# Side-chain choices in a nanobody against a Bacteroidota sugar-phosphate isomerase domain

The starting design was a 124-residue nanobody (VHH) with no reliably predicted position on its target, a glucosamine/galactosamine-6-phosphate isomerase domain-containing protein from Bacteroidota. All structures and binding changes here were computed, and none was measured.

Target sequence: METNNQKNLNPMKITYFDDSSKMSAFASLMVLNELRKKQYLLIAAATGGSPEGLYQMLEKRYQFDPELFEKLRVLKLDEWGGIPMSDPGSCHSYLNEKVLKPLHVSSDRYLAFDSAAPDPAEECRRIQEEIDHTGPIDCCILGLGKNGHIGFNEPASILQSDCHVAKLSAETIDHPLVQAMSQTPSFGMTVGMKGIMQSKKILLLITGSGKQEAIKKLMEKEISTQLPASFLWLHGDVECLIDKTSC

Starting nanobody: QVQLQESGGGLVQAGGSLRLSCTTSGFTISRYVLSWFRQAPGEEREFVGAIRSSEGRTDYADSVKGRFTISRDNAKNTFYLQMNSLKTEDTAVYYCAKFSFAPEYYDESSVNYWGQGTQVTVSS

Folding the sequences together gives this model.
Amino acid sequence: METNNQKNLNPMKITYFDDSSKMSAFASLMVLNELRKKQYLLIAAATGGSPEGLYQMLEKRYQFDPELFEKLRVLKLDEWGGIPMSDPGSCHSYLNEKVLKPLHVSSDRYLAFDSAAPDPAEECRRIQEEIDHTGPIDCCILGLGKNGHIGFNEPASILQSDCHVAKLSAETIDHPLVQAMSQTPSFGMTVGMKGIMQSKKILLLITGSGKQEAIKKLMEKEISTQLPASFLWLHGDVECLIDKTSC
Amino acid sequence: QVQLQESGGGLVQAGGSLRLSCTTSGFTISRYVLSWFRQAPGEEREFVGAIRSSEGRTDYADSVKGRFTISRDNAKNTFYLQMNSLKTEDTAVYYCAKFSFAPEYYDESSVNYWGQGTQVTVSS
Repeated sequence: METNNQKNLNPMKITYFDDSSKMSAFASLMVLNELRKKQYLLIAAATGGSPEGLYQMLEKRYQFDPELFEKLRVLKLDEWGGIPMSDPGSCHSYLNEKVLKPLHVSSDRYLAFDSAAPDPAEECRRIQEEIDHTGPIDCCILGLGKNGHIGFNEPASILQSDCHVAKLSAETIDHPLVQAMSQTPSFGMTVGMKGIMQSKKILLLITGSGKQEAIKKLMEKEISTQLPASFLWLHGDVECLIDKTSC
Repeated sequence: QVQLQESGGGLVQAGGSLRLSCTTSGFTISRYVLSWFRQAPGEEREFVGAIRSSEGRTDYADSVKGRFTISRDNAKNTFYLQMNSLKTEDTAVYYCAKFSFAPEYYDESSVNYWGQGTQVTVSS
């Protein structure tokens, strides 16, 4: 008897995998299931190592069923400020190589902060307006930062609801992608906590080194602005997928 | 400030042709889905067709498919509706419109900004 199973389901379902490949295969099945239900699926796409395997699995599926992706829409979750979008370290370059080209996502189905916007605050307002009109995000793909950030929502005394210009932590600036850039960015632009928390489904993908402390703190289930990912415990549909080698 | 202004409406005989223009300002037209709607007296405004921001893909209502063509000129911030083989039922006020990012449906709920409208009258 399941008359009320759709109400107040476990807010975060945690699943452990032996390796990142198995984690990524499972994540791809979840995205594909959502895409079959709604071909105009709006995904918010993180960059970095955590979602890479997921994107590879989606590329493989495209080769067999390209029509499934014909209407897929992609929102860039965050971007480094003050660099050209063509910079090899940009989030755009990553998504172009791993998502947009492989899945044939045309520019009219790609919503993205312009890394070189002359007025970053106005660029964030532009992206927020578009999310307000076309959202909510159907499936938000997140990684877990070593300090618990999601997107560029960094630990702070307050967290921002809307898309905003973010001051980057020293830990975030030490990212390998930043080392590929011609200059170190001092700020970023990100989807805020409202956009993330209003998403219909959240995939939190945890893999790679240095995540042990953030995972430990997340599992304490204490909601804190000093651990932005902790707010995901308040969301009604989070799949937290963990590569055991990160534990 | 976003603005859209239609021109080129008028009176034409059935079987004839007419070209509407939509001059825009305040946004980069190549980034957005642009569209034409029309409204006959006493009726709801209906979708006519759209041109997508990339690859120039176009979509049309069944009632105008094969007769109407949408195009754009990014350098002039202008897009067009070429109407051929016009019928009396094509008589309406024609509106150009800017959709929000990647609209799920081609309906009014997805439109950010409207033009003022231009009258097209097709006589028998």

Numbering runs sequentially along each chain and follows no antibody scheme. Each step was made on the best design so far, called the baseline, and compared with it.

## CDR3 position 103

Step 1 was p.Pro103Glu, at a CDR3 proline with no assignable contacts. The variant was predicted to associate with the target less readily than the baseline. It too lacked a dependable placement, so contacts could not explain the loss.

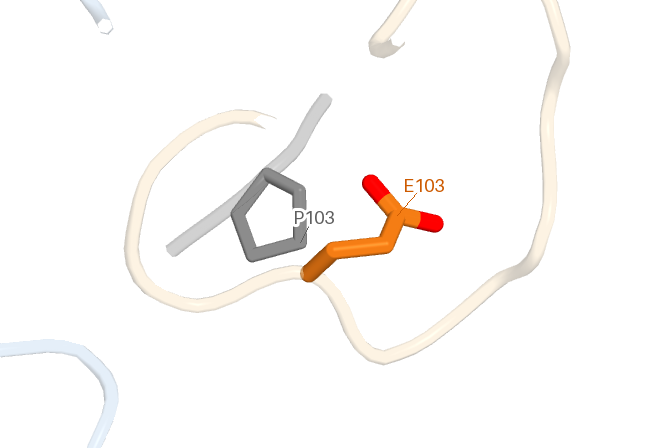
Close-up of p.Pro103Glu, with the old side chain gray and the new one orange; target residues, blue in other close-ups, are too distant to be drawn. These views use one predicted model apiece and draw its polar contacts as dashes; the text goes by what most predictions agree on, which may be fewer bonds.

## CDR1 and CDR2

Step 2 combined p.Val33Ile in CDR1 with p.Ser53Lys in CDR2, again at residues without known partners. Predicted binding showed a large gain, and the pair entered the baseline.

The nanobody now had a defined position. Its Ile33 rested against Asp108 in a target loop. Its Lys53 lay against target Ser107 and Asp108, hydrogen-bonded to the backbones of Ser107 and Tyr110, and bonded to Asp108 through its own backbone. Lysine's reach and isoleucine's extra carbon could both have helped secure the loop, but neither was tested alone.

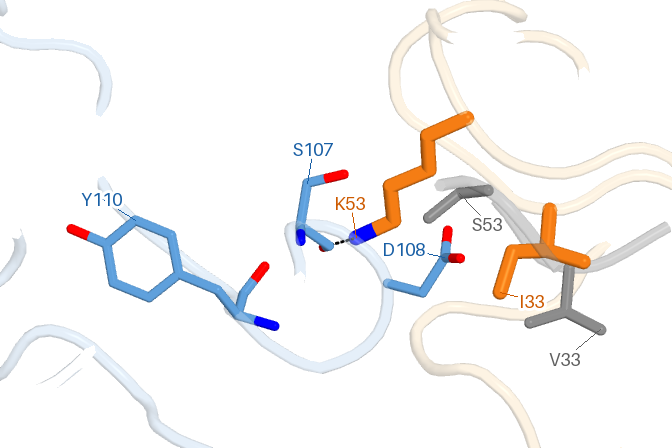
Close-up of p.Val33Ile and p.Ser53Lys with target Ser107, Asp108 and Tyr110.

Step 3, p.Arg52Gly, replaced a CDR2 arginine that lay against target Asp108 and formed a salt bridge with it. The expected effect was weaker binding, so Arg52 stayed. Glycine only grazed Asp108, and other contacts shifted: binder Tyr32 and Ser100 lost hydrogen bonds to target Glu130, while the backbone of binder Phe101 gained bonds to Glu130 and Thr134. These apparently did not repay the missing charge pair.

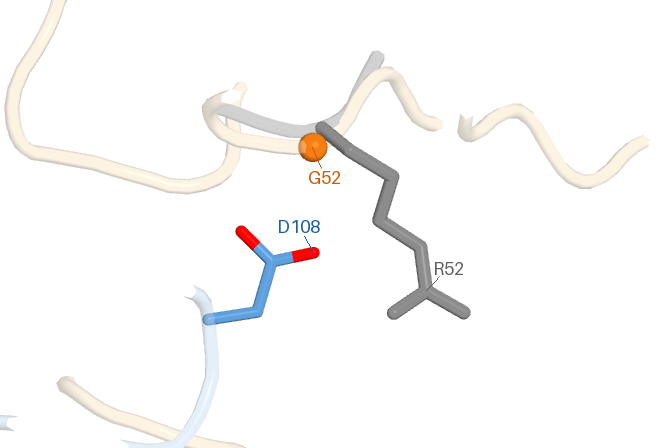
Close-up of p.Arg52Gly with target Asp108.

## The CDR3 centre and surrounding positions

Step 4 was p.Ala102Gln. The alanine's backbone had hydrogen-bonded to target Tyr40 and to the backbone of Asp108. Carrying glutamine, the binder was predicted to attach far less firmly, and the substitution was dropped. No reliable placement remained, possibly because such a close backbone approach left little room for a longer side chain.

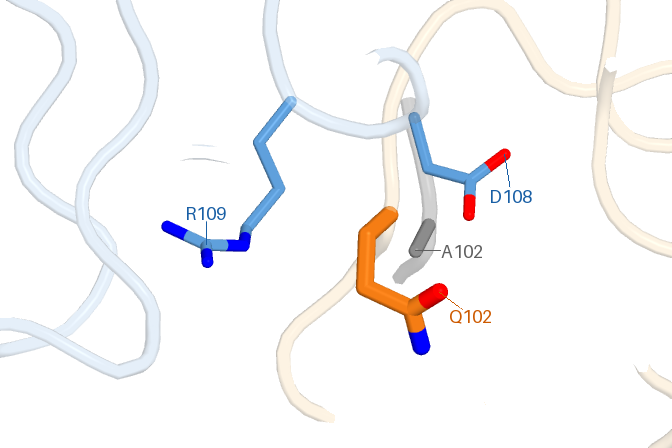
Close-up of p.Ala102Gln with target Asp108 and Arg109.

Step 5 paired p.Arg31Tyr with p.Pro103Tyr. In CDR1, Arg31 had formed salt bridges with target Asp114 and Glu123 while lying against the like-charged Arg126. Binder Pro103 had only brushed target Tyr40. The variant was modelled as associating far less readily, and the baseline stood. With the complex now uncertain, this step alone could not assign the loss to either substitution.

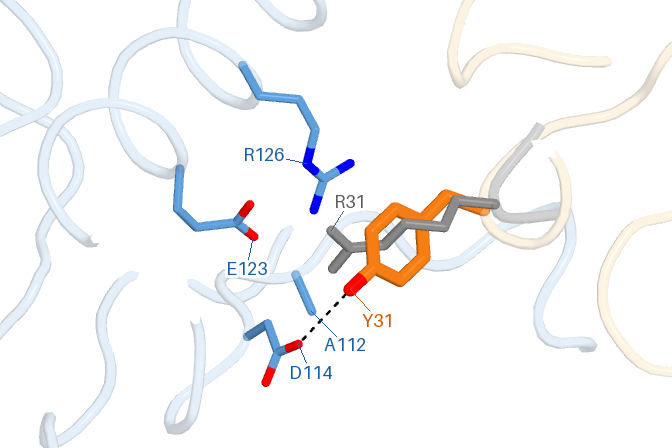
Close-up of p.Arg31Tyr with target Ala112, Asp114, Glu123 and Arg126.

Step 6 joined p.Arg52Gly to p.Ala102Tyr, changing both the salt-bridge partner of target Asp108 and the residue whose backbone held Tyr40 and Asp108. The computed result was a large loss of binding, and neither was kept. The nanobody had no dependable position. Since Gly52 alone had cost less, the bulky tyrosine probably added to the damage.

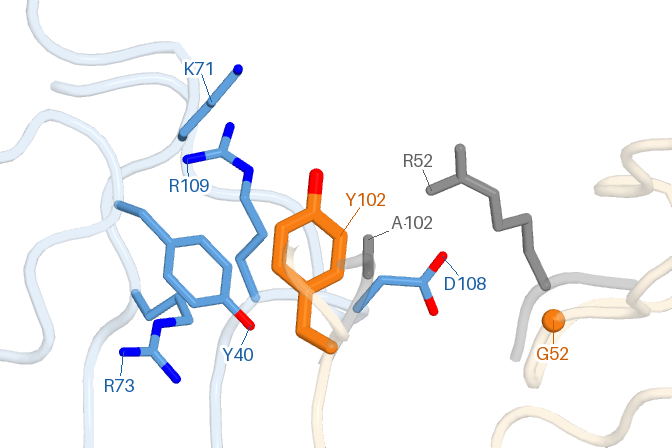
Close-up of p.Arg52Gly and p.Ala102Tyr with target Tyr40, Lys71, Arg73, Asp108 and Arg109.

Step 7, p.Phe101Tyr, added a hydroxyl to a CDR3 ring nestled among target Leu42 and Arg73 on strands, Arg109, Tyr110 and Leu111 on a loop, and Thr134 on a helix. The predicted effect was much weaker binding, so Phe101 remained. The variant could not be placed with confidence. A snug, partly hydrophobic pocket may have offered the hydroxyl neither space nor a partner.

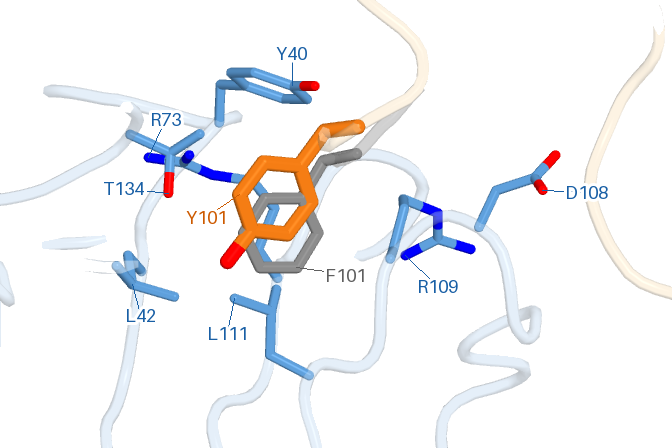
Close-up of p.Phe101Tyr with target Tyr40, Leu42, Arg73, Asp108, Arg109, Leu111 and Thr134.

Step 8, p.Ala102Gly, removed the methyl group from the residue bonded to target Tyr40 and Asp108. With glycine, the binder was expected to attach less firmly, and alanine was retained. The backbone bond to Asp108 survived, but the one to Tyr40 did not. Binder Glu104 lost its salt bridge to target Lys71, binder Ser100 its bond to Glu130, and binder Phe101 its contact with Thr134, although the Phe101 backbone gained a bond to Glu130. Glycine's flexibility plausibly loosened CDR3.

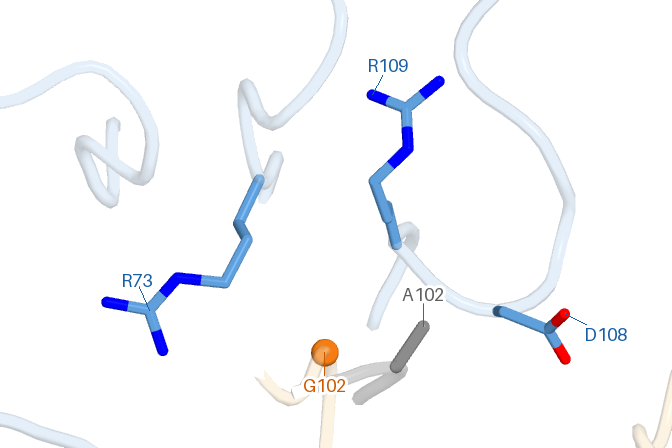
Close-up of p.Ala102Gly with target Arg73, Asp108 and Arg109.

## CDR1 and the target's helical face

Step 9 was p.Tyr32Phe. The tyrosine had hydrogen-bonded to target Arg126 and Glu130 and leaned on the latter. The variant was predicted to associate far less readily and was set aside. Phenylalanine touched both helical residues but bonded to neither, which suggested that the hydroxyl supplied much of this position's value on a charged surface.

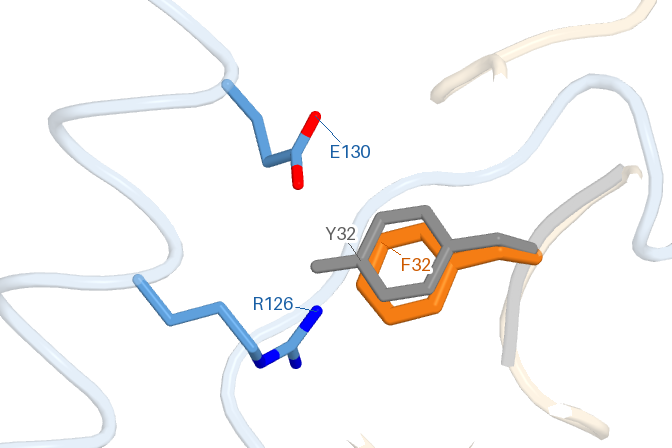
Close-up of p.Tyr32Phe with target Arg126 and Glu130.

Step 10 made p.Arg31Tyr alone, replacing the arginine that paired with target Asp114 and Glu123 beside Arg126. Modelled binding showed a gain, and Tyr31 joined the baseline. It hydrogen-bonded to Asp114 and lay against Arg126. Removing repulsion while keeping a polar contact seemed to outweigh the lost salt bridges. This also implicated Tyr103, alone or in combination, in the loss at step 5.

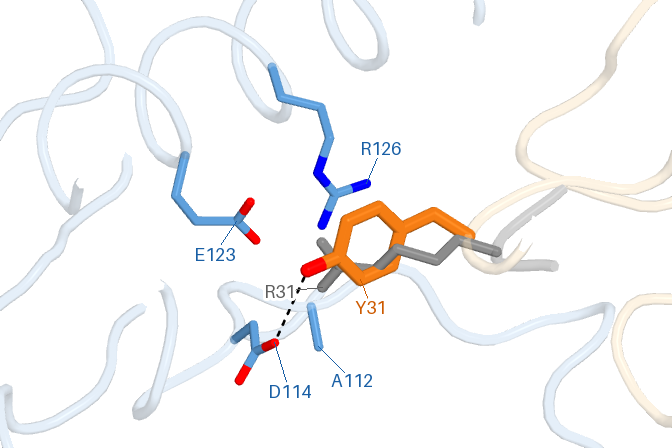
Close-up of p.Arg31Tyr with target Ala112, Asp114, Glu123 and Arg126.

Step 11 combined p.Tyr31Ile with p.Phe101Trp, altering the contact with target Asp114 and Arg126 and the ring seated by Leu42 and Leu111. The expected effect was much weaker binding, and the baseline was unchanged. No trustworthy arrangement emerged. Isoleucine's side chain cannot hydrogen-bond and tryptophan may have overfilled the pocket, but their effects could not be separated.

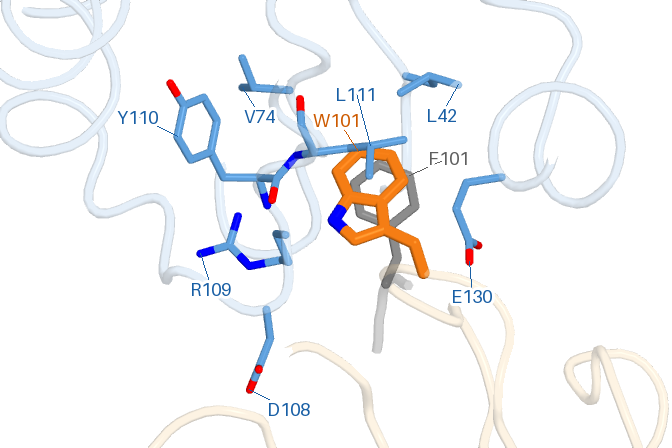
Close-up of p.Phe101Trp with target Leu42, Val74, Asp108, Arg109, Tyr110, Leu111 and Glu130.

## CDR3 between the target's helix and loops

Step 12 paired p.Ser100Arg with p.Asn112His. The serine had touched and hydrogen-bonded to target Glu130, and the asparagine had done likewise with His133. Carrying both substitutions, the binder was predicted to attach less firmly, so neither was adopted.

Binder Arg100 bonded to the backbone of target His133, while binder His112 kept the His133 contacts and reached Glu129. CDR3 also gained contacts with target Tyr40, Arg73 and Glu130, but its Phe101 left Leu42 and its Ala102 lost the backbone bond to Asp108. The new contacts may have come at the price of unseating the loop's centre.

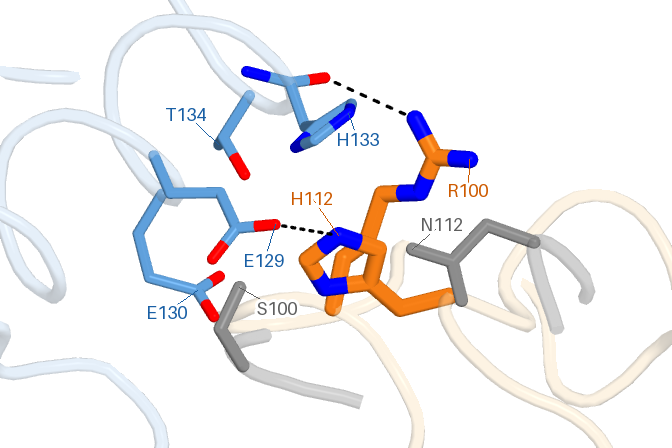
Close-up of p.Ser100Arg and p.Asn112His, with the old binder laid onto the new pose, beside target Glu129, Glu130, His133 and Thr134.

Step 13 combined p.Ile33Ala with p.Glu104Pro. The isoleucine had touched target Asp108, while the glutamate had rested on Tyr40 and paired with Lys71. The computed result was a large loss of binding, and both were discarded.

Ala33 made no consistent contact, and Pro104 kept only target Tyr40. Binder Arg52 lost its salt bridge and Ser100 its hold on Glu130, despite new bonds from binder Ser54 to Asp108 and from the Phe101 backbone to Glu130. Reduced packing, lost charge pairs and proline's backbone restriction could each have contributed.

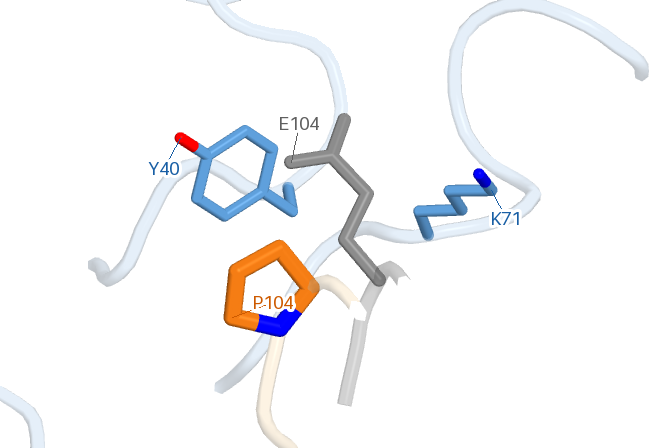
Close-up of p.Glu104Pro with target Tyr40 and Lys71.

Step 14, p.Ala102Asp, changed the alanine whose backbone bonded to target Tyr40 and Asp108. The predicted effect was far weaker binding, so alanine stayed. The variant had no reliable placement. Repulsion from Asp108 was plausible, but neutral glutamine had also fared badly, making crowding the more general explanation.

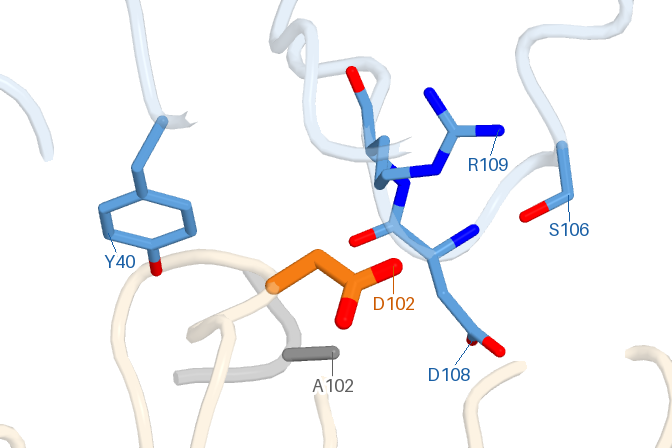
Close-up of p.Ala102Asp, laid onto the earlier design's pose, with target Tyr40, Ser106, Asp108 and Arg109.

Step 15, p.Ser100Ala, took the hydroxyl from a serine that touched and hydrogen-bonded to target Glu130. With alanine, the binder was expected to attach more firmly, and this became the baseline. Ala100 still lay against Glu130 without the bond, so contacts alone did not explain the gain. Perhaps that bond had not repaid the cost of stripping water from the hydroxyl.

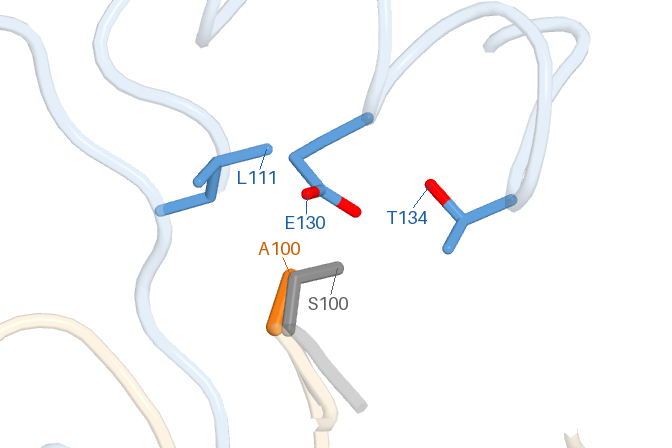
Close-up of p.Ser100Ala with target Leu111, Glu130 and Thr134.

## The whole interface

The best design carried p.Arg31Tyr, p.Val33Ile, p.Ser53Lys and p.Ser100Ala. Its interface was confidently modelled, and its predicted binding was far better than that of the start.

Final nanobody: QVQLQESGGGLVQAGGSLRLSCTTSGFTISYYILSWFRQAPGEEREFVGAIRKSEGRTDYADSVKGRFTISRDNAKNTFYLQMNSLKTEDTAVYYCAKFAFAPEYYDESSVNYWGQGTQVTVSS

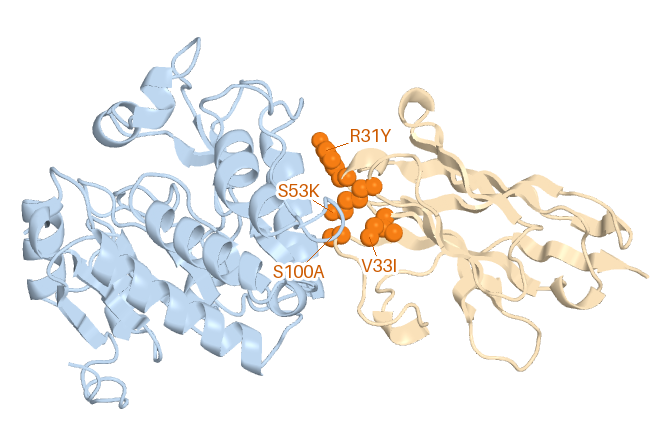
The whole final complex, with the target pale blue, the binder pale orange and side chains that differ from the start as orange spheres.

The predictions favored a binder that surrounded target Asp108 with packing from Ile33, a positive charge from Arg52, hydrogen bonds along the loop from Lys53, and a backbone pairing from Ala102. Beside these, they favored phenylalanine at binder position 101, in the pocket lined by target Leu42 and Leu111, with binder Glu104 resting on Tyr40.

Along the helical face, they favored tyrosines at binder positions 31 and 32, neutral rings able to hydrogen-bond to charged neighbours. A small, nonpolar Ala100 suited the spot against target Glu130, which formed a salt bridge with binder Lys98, while binder Asn112 held target His133.

The predictions disfavored glycine at binder position 52, losing the hydroxyl at 32 or adding one at 101, and every tested replacement for Ala102 or Pro103. Ile31, Ala33, Arg100, Trp101, Pro104 and His112 appeared only in losing pairs, so the case against each of those binder residues remained less certain.